User: The target is a DUF433 domain-containing protein from the PVC group of bacteria, and the binder is a nanobody.

Target sequence: MKTKTPTPTPHIWLDETGRAWIDDTNIKVIEVVLDKMRPERWTADQIYEAHDHYLSLAQIYAAFAYYYDHQAEFDEEIERQDRMVEEMRAQSLNSPGRQKLRAMGLIP

Starting nanobody: QVQLQESGGGLVQPGGSLRLSCAASGSIYSIPLMGWYRQPPGKQREWVATITRDDELLYADSVKGRFAISRDNAKNTVYLQMNDLKPEDTAVYYCNANKFGDESWGQGTQVTVSS

Structure prediction before any mutation:
């Protein structure tokens, strides 16, 4: 079990690398932030339902509060993951189907 | 840190199929990236497939059209359906969960494709 240190924000704990976790749920604050940042703009109630009540509303609002106190740090981490997904997406676009079309001269 | 356990590996003939399973020790709903990697004999580990939390499916070029990744959030399990298997698919297959740089890996399951 990783050693966690409490923060001034209730329910929010830091691991040894400085990553923020919600109590002992194995859910990081940034995962809840990602739910909030969905194109659908999920509310705390929607996140509560989406996690099938696994997280309490108190925990979700605590994650929001912690995010806003550290917003730039979280936004940088989200951008880093987006670049990783973009790289994977680029590899997926070189699929066997695209290679077949290219070999047939139907695309560049 | 989520614990991952792969199963479903084995010996199959070329053209055969296998379904790998990756059981997680907790909810996988919120995990941004889950996927499969493989390490062929004598080679470095390579990416195979990824499923995002929004169910975007991404595949390495070498397996697209033959492999299908999926998940069942109710069972906290990710699957890799492998069809039309080839000798070059022989590898240890590892499940991966990536929570913004916090990676968890399974112990691996061996897949061997030989005539």
């Amino acid at each position: 079990m990783k050693t966690k240190t409490p923060t001034p924000t209730p329910h929010i704990w830091l691991d040894e690398t400085g990553r923020a976790w919600i109590d002992d749920t194995n859910i990081k604050v940034i995962e809840v932030v990602l739910d909030k940042m969905r194109p659908e703009r999920w509310t705390a109630d929607q996140i509560y339902e989406a996690h099938d009540h696994y997280l309490s509303l108190a925990q979700i609002y605590a994650a929001f509060a912690y995010y806003y106190d550290h917003q730039a740090e979280f936004d940088e981490e989200i951008e880093r993951q987006d670049r990783m997904v973009e790289e994977m997406r680029a590899q997926s676009l070189n699929s066997p189907g695209r290679q077949k079309l290219r070999a047939m001269g139907l695309i560049p | 840190q989520v614990q991952l356990q792969e199963s479903g590996g084995g010996l199959v003939q070329p053209g055969g199929s296998l379904r790998l399973s990756c059981a997680a020790s907790g909810s996988i709903y919120s995990i941004p990236l889950m996927g499969w990697y493989r390490q062929p004999p004598g080679k470095q580990r390579e990416w195979v497939a990824t499923i995002t939390r929004d169910d975007e499916l991404l595949y390495a070029d070498s397996v697209k059209g033959r492999f299908a990744i999926s998940r069942d959030n109710a069972k906290n399990t990710v699957y890799l359906q492998m069809n039309d298997l080839k000798p070059e698919d022989t590898a240890v297959y590892y499940c991966n969960a990536n929570k913004f740089g916090d990676e968890s890996w399974g112990q691996g399951t061996q897949v061997t494709v030989s005539s």

Where does it sit?

Reply: It covers a largely helical surface, including target I30 to D35 and E77 to S92, along with neighboring loops and strand residue R19. Numbering is sequential along each chain, with no antibody scheme. All structures and outcomes here are computed, not measured.

User: What happens with E56W and K99Y together?

Reply: Binder E56, in CDR2, forms a salt bridge with target R89. K99, in CDR3, forms one with target E31 and hydrogen-bonds to N26 and K28. This mutant is a poorer predicted binder than the starting design, its parent. It has no reliable placement. Trading two paired charges for bulky aromatics may be responsible, but their effects cannot be separated.

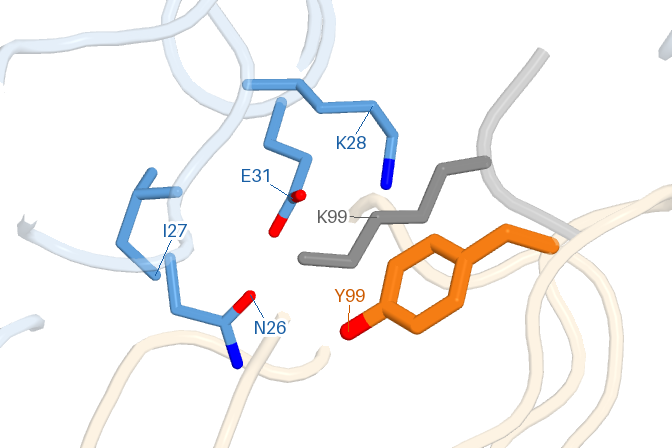
K99Y near target N26, K28 and E31, with the old side chain gray, the new one orange and target residues blue. Here and below, any dashes link polar atoms that lie close in one sampled model; the text follows the consensus of the predictions, so the two can differ.

User: What about S30Y in CDR1?

Reply: Binder S30 lies against target E31 and hydrogen-bonds to it. The mutation is predicted to be beneficial and becomes part of the parent. Tyrosine reaches target I27, V32, H51 and L55 while still touching E31. Covering this largely nonpolar patch probably outweighs the lost hydrogen bond.

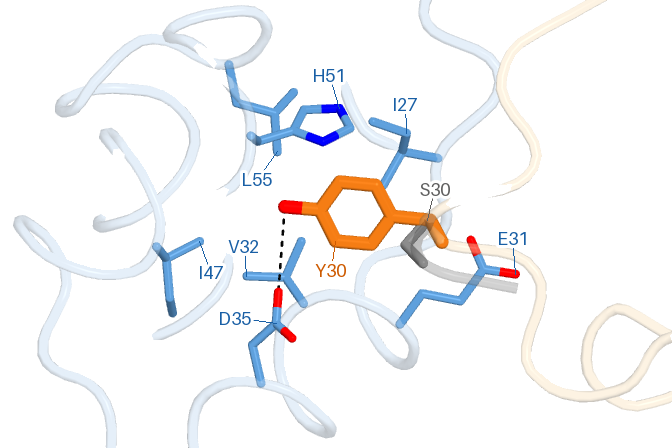
S30Y among target I27, E31, V32, H51 and L55.

User: And Y30H at the same position?

Reply: Binder Y30 spans that patch, from target I27 to L55. Histidine comes out behind in the prediction. It restores a hydrogen bond to target E31 but misses V32 and L55. Together with serine, this suggests that nonpolar coverage matters more here than that bond.

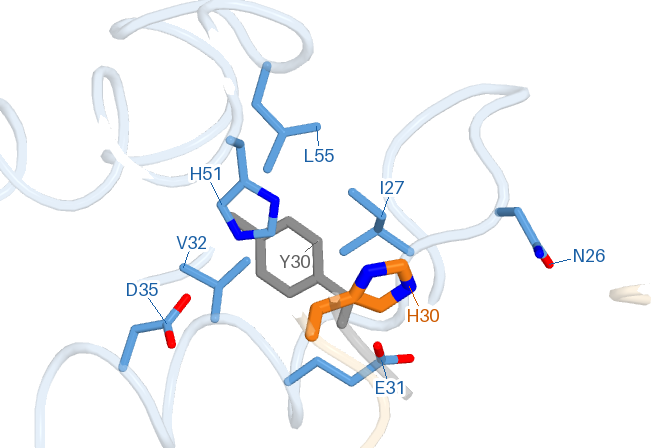
Y30H with target I27, E31, V32, H51 and L55.

User: How does N98S fare?

Reply: Binder N98, in CDR3, only grazes target M84. The predicted effect is strongly negative, and the model cannot place the mutant with confidence. So faint a contact does not explain this; asparagine may help shape the loop.

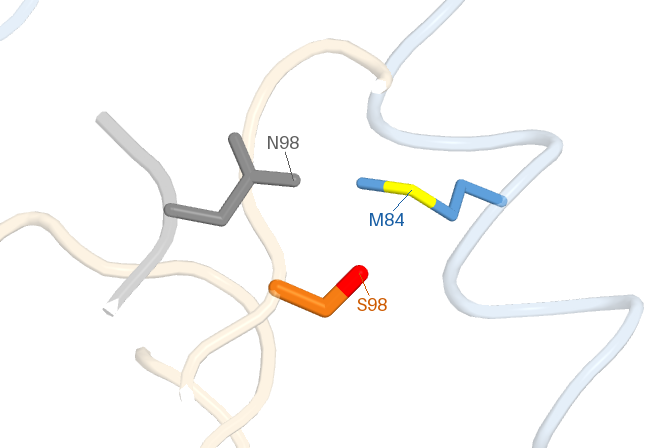
N98S beside target M84.

User: What does G101R do?

Reply: Binder G101, also in CDR3, makes marginal contact with target R19. Arginine is heavily disfavored by the calculation. No dependable pose emerges, so the cause is uncertain, but a large positive side chain near R19 could crowd or repel it, and the loop may need glycine's flexibility.

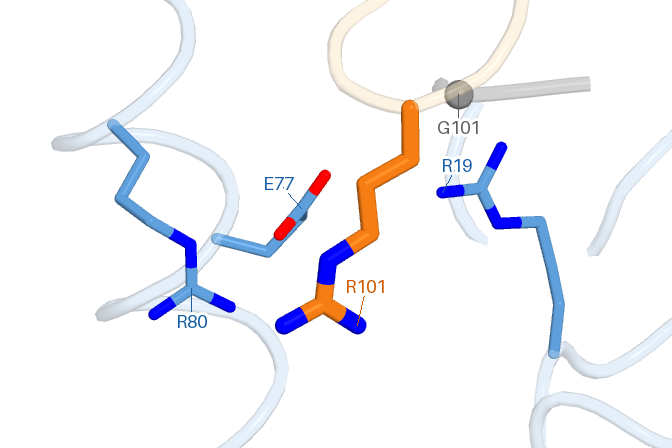
G101R near target R19, E77 and R80.

User: Suppose T50S is combined with D102G.

Reply: Binder T50, in CDR2, rests on target M88. D102, in CDR3, forms salt bridges with target R19 and K28, though it also lies near the like-charged D15. The mutant is a much poorer predicted binder, with no trustworthy pose. Losing the salt bridges or threonine's methyl group could each contribute.

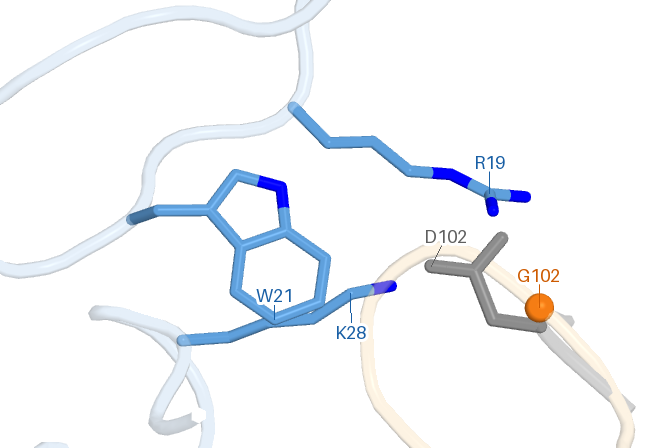
D102G with target R19, W21 and K28, the mutant overlaid on the parent's pose.

User: What about L33V with K99S?

Reply: Binder L33, in CDR1, touches target Q81 and V85. K99 lies against target W21, bonds to N26 and K28, and pairs with E31. The calculation favors this mutant, and both mutations are carried forward. V33 touches target M84, while S99 hydrogen-bonds to K28 and E31. Binder S27 and Y29 also gain hydrogen bonds to target N26 and D52. Smaller side chains may let the loops settle closer, though neither mutation can be credited alone.

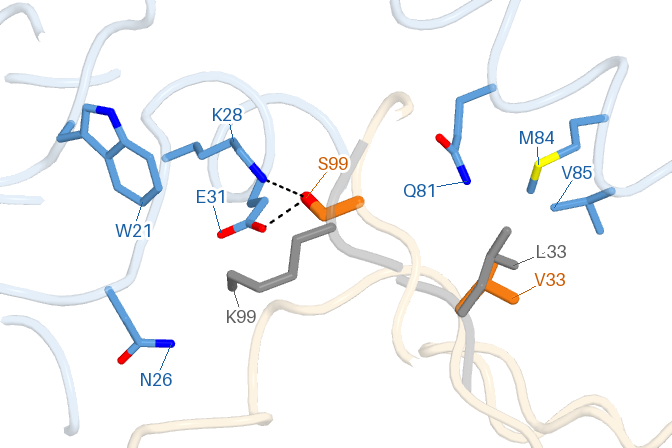
K99S and L33V with target K28, E31, Q81, M84 and V85.

User: How do I31L and D102G do together?

Reply: Binder I31, in CDR1, just brushes target E31, while D102 pairs with target R19 and K28. The predicted effect is sharply negative, and the placement becomes unreliable. Both mutants containing D102G fare badly, which hints that the aspartate matters, but each carries a second mutation.

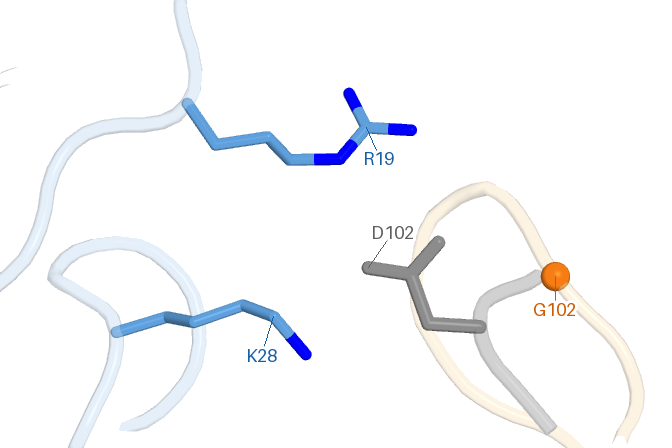
D102G beside target R19 and K28.

User: And F100Y with D102N?

Reply: Binder F100, in CDR3, nestles among target I30, E31, L34, E77, I78 and Q81, with backbone hydrogen bonds to R19 and Q81. D102 holds its salt bridges. This pair is predicted to be strongly deleterious. The binder shifts, Y100 loses target E31 and L34, and N102 touches K28 without a charge to pair. The added hydroxyl may fit the pocket poorly, the lost charge may hurt, or both.

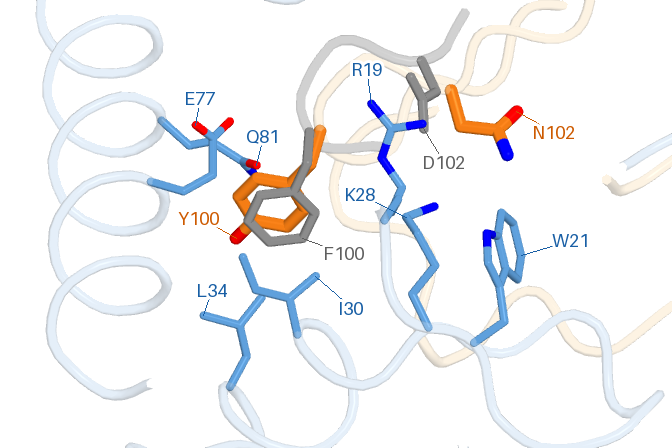
F100Y and D102N with target R19, K28, I30, L34, E77 and Q81.

User: What comes of T50V plus D54E?

Reply: Binder T50 sits on target M88, and D54, in CDR2, forms a salt bridge with target R38. The combination is predicted to be neutral, so the parent stays. V50 keeps the M88 contact, and E54 touches R38 without the bridge. Unless the effects cancel, neither threonine's hydroxyl nor that bridge seems essential.

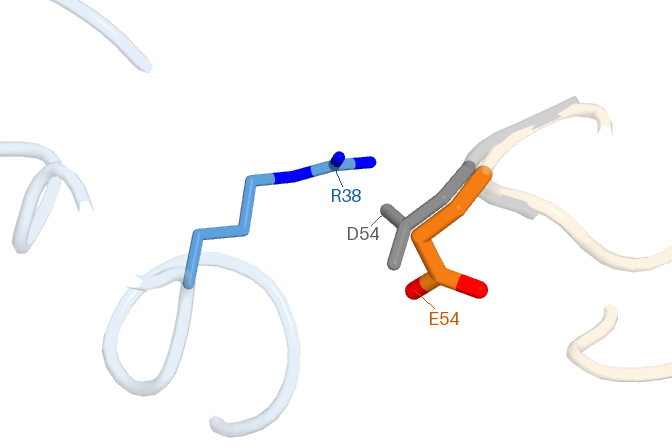
D54E next to target R38.

User: What does F100P do by itself?

Reply: Binder F100 occupies the pocket lined by target I30, L34 and I78. The proline mutant is a poorer predicted binder. The pose moves, and P100 meets target R80, Q81 and M84 instead, with the backbone hydrogen bonds gone. Proline has neither the large aromatic ring nor a backbone NH, which plausibly loosens this anchor.

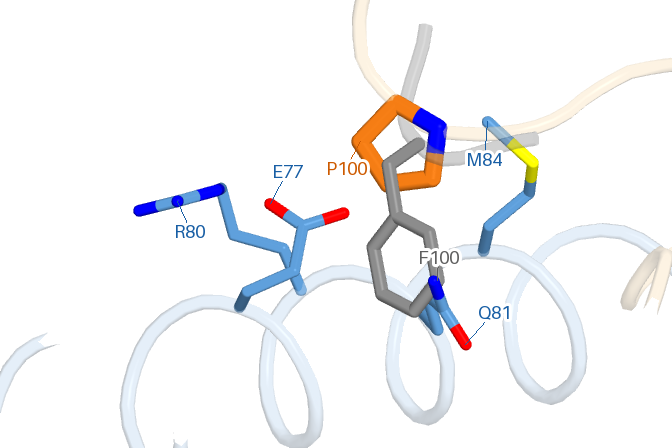
F100P with target E77, R80, Q81 and M84, the parent overlaid on the new pose.

User: How about I31K with G101Y?

Reply: Both old residues are peripheral: binder I31 grazes target E31, and G101 now grazes target Q81. The mutant comes out far behind in the prediction. K31 finds no lasting partner. Y101 touches target R19, I30 and E77, but binder S27 loses target N26 and Y54. The new contacts may come at the cost of loop shape, although the lysine could equally be responsible.

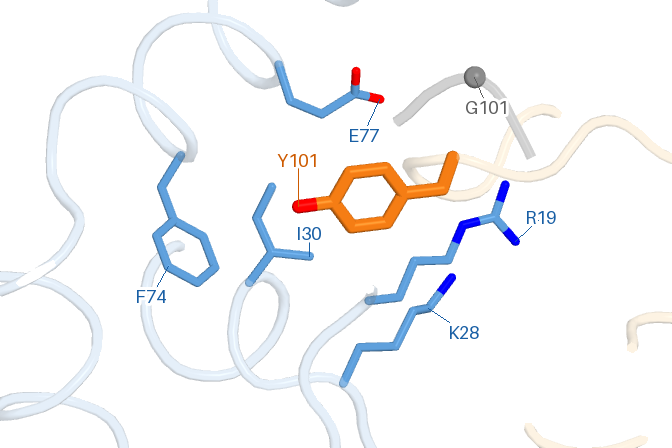
G101Y among target R19, I30 and E77.

User: And F100I together with D102W?

Reply: Binder F100 fills its pocket, and D102 pairs with target R19 and K28. The calculation strongly disfavors replacing them this way and finds no convincing pose. Isoleucine is nonpolar but shorter and branched, and tryptophan adds bulk without charge, so either could unseat CDR3.

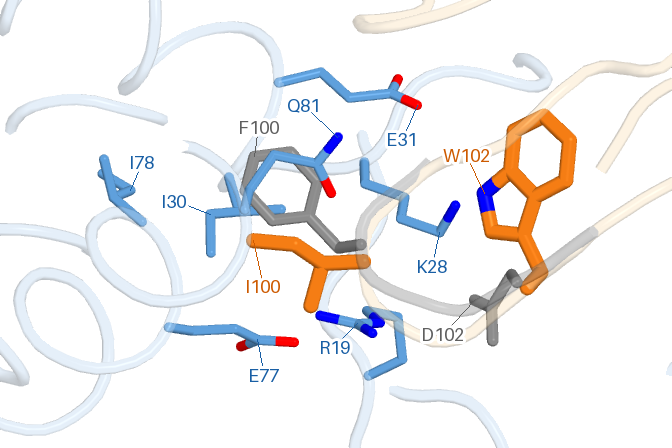
F100I and D102W with target R19, K28, I30, I78 and Q81, the mutant overlaid on the parent's pose.

User: What happens with T52V and D54A in CDR2?

Reply: Binder T52 has only slight contact with target V85, and D54 pairs with target R38. This mutant is a much better predicted binder and becomes the parent. V52 packs against V85, while A54 has no steady contact. Binder R53 now lies along target R38 and gains a salt bridge with E40, and framework D61 reaches target R98. Valine likely suits its nonpolar neighbor, and removing the aspartate may free R53, but their shares are unknown.

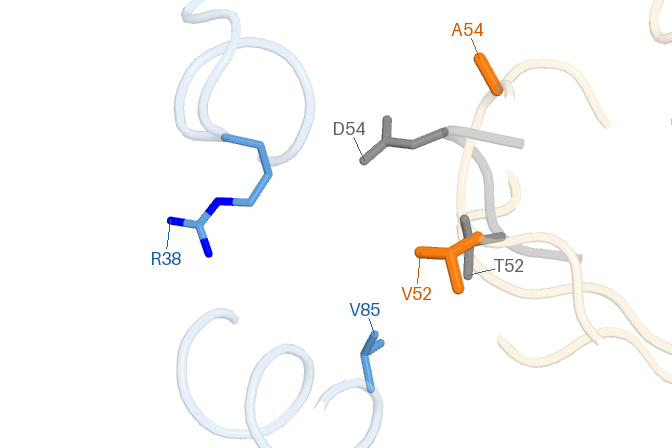
T52V and D54A with target V85 and R38.

User: What about S27Y with R53N?

Reply: Binder S27, in CDR1, touches target Y54 and makes a backbone hydrogen bond to N26. R53 lies against target L34 and R38 and pairs with D35 and E40. The predicted effect is negative, and large. N53 holds no steady contact, Y27 bonds to target E31, and binder Y29 leaves target D52 and Y54. Short, neutral asparagine cannot replace those salt bridges, though the CDR1 rearrangement may matter too.

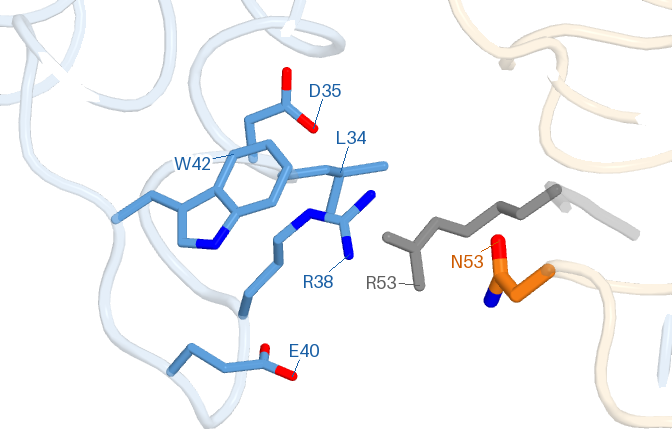
R53N near target L34, D35, R38 and E40.

User: And S27L with L58T?

Reply: Binder S27 meets target N26 and Y54, while L58, in CDR2, rests on target M88 and R89. The pair is predicted to be highly deleterious. The binder shifts: L27 touches target I27 and Y54 without the N26 bond, T58 trades M88 for V85, and binder Y29 again loses target D52 and Y54. Both larger residues at 27 accompany that loss, suggesting limited room, but neither is tested alone.

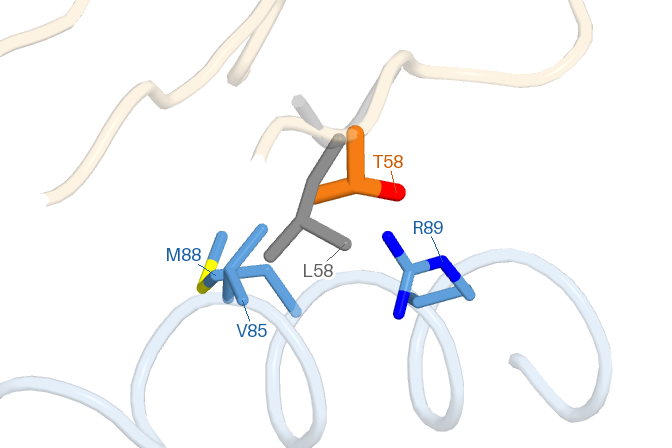
L58T with target V85, M88 and R89, the parent overlaid on the new pose.

User: What does L58G do?

Reply: Binder L58 covers target M88 and R89. Glycine is disfavored by the calculation. It makes no lasting contact, and the salt bridges from binder E56 to target R89 and binder R53 to target E40 disappear. Leucine's bulk probably steadies CDR2 against the helix.

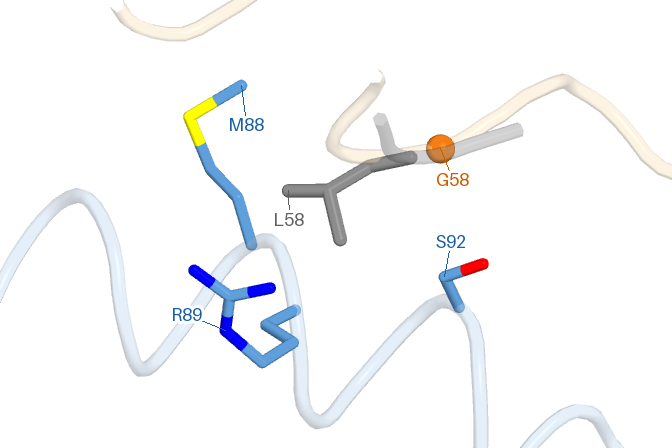
L58G near target M88, R89 and S92.

User: Which design is best overall, and what does this target want?

Reply: The best carries S30Y, L33V, T52V, D54A and K99S. It is a far better predicted binder than the start, with a confidently modelled interface.

Final sequence: QVQLQESGGGLVQPGGSLRLSCAASGSIYYIPVMGWYRQPPGKQREWVATIVRADELLYADSVKGRFAISRDNAKNTVYLQMNDLKPEDTAVYYCNANSFGDESWGQGTQVTVSS

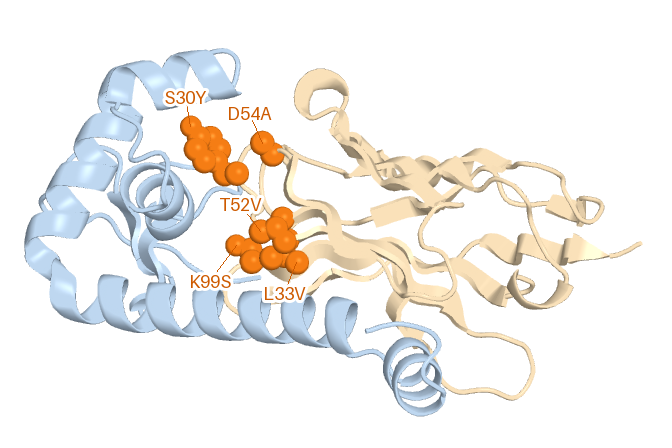
The final complex, with the target pale blue, the binder pale orange and side chains that differ from the start as orange spheres.

The predictions favor tyrosine at binder 30, covering target I27, V32 and L55, and phenylalanine at 100, among target I30, L34 and I78. Along target V85 to R89 they favor leucine at binder 58 and, as part of a pair with A54, valine at 52. Small residues at binder 33 and 99 are also favored as a pair.

The best design keeps binder R53 against target D35 and E40, E56 against R89, and D102 against K28, although none of these charges is tested alone. The starting salt bridges at binder 54 and 99 appear dispensable.

The predictions argue against shrinking binder 30, 58 or 100, and more tentatively against enlarging 27 or removing the charge at 53 or 102. They also favor keeping binder N98 and G101, which hardly touch the target yet may hold CDR3 in shape.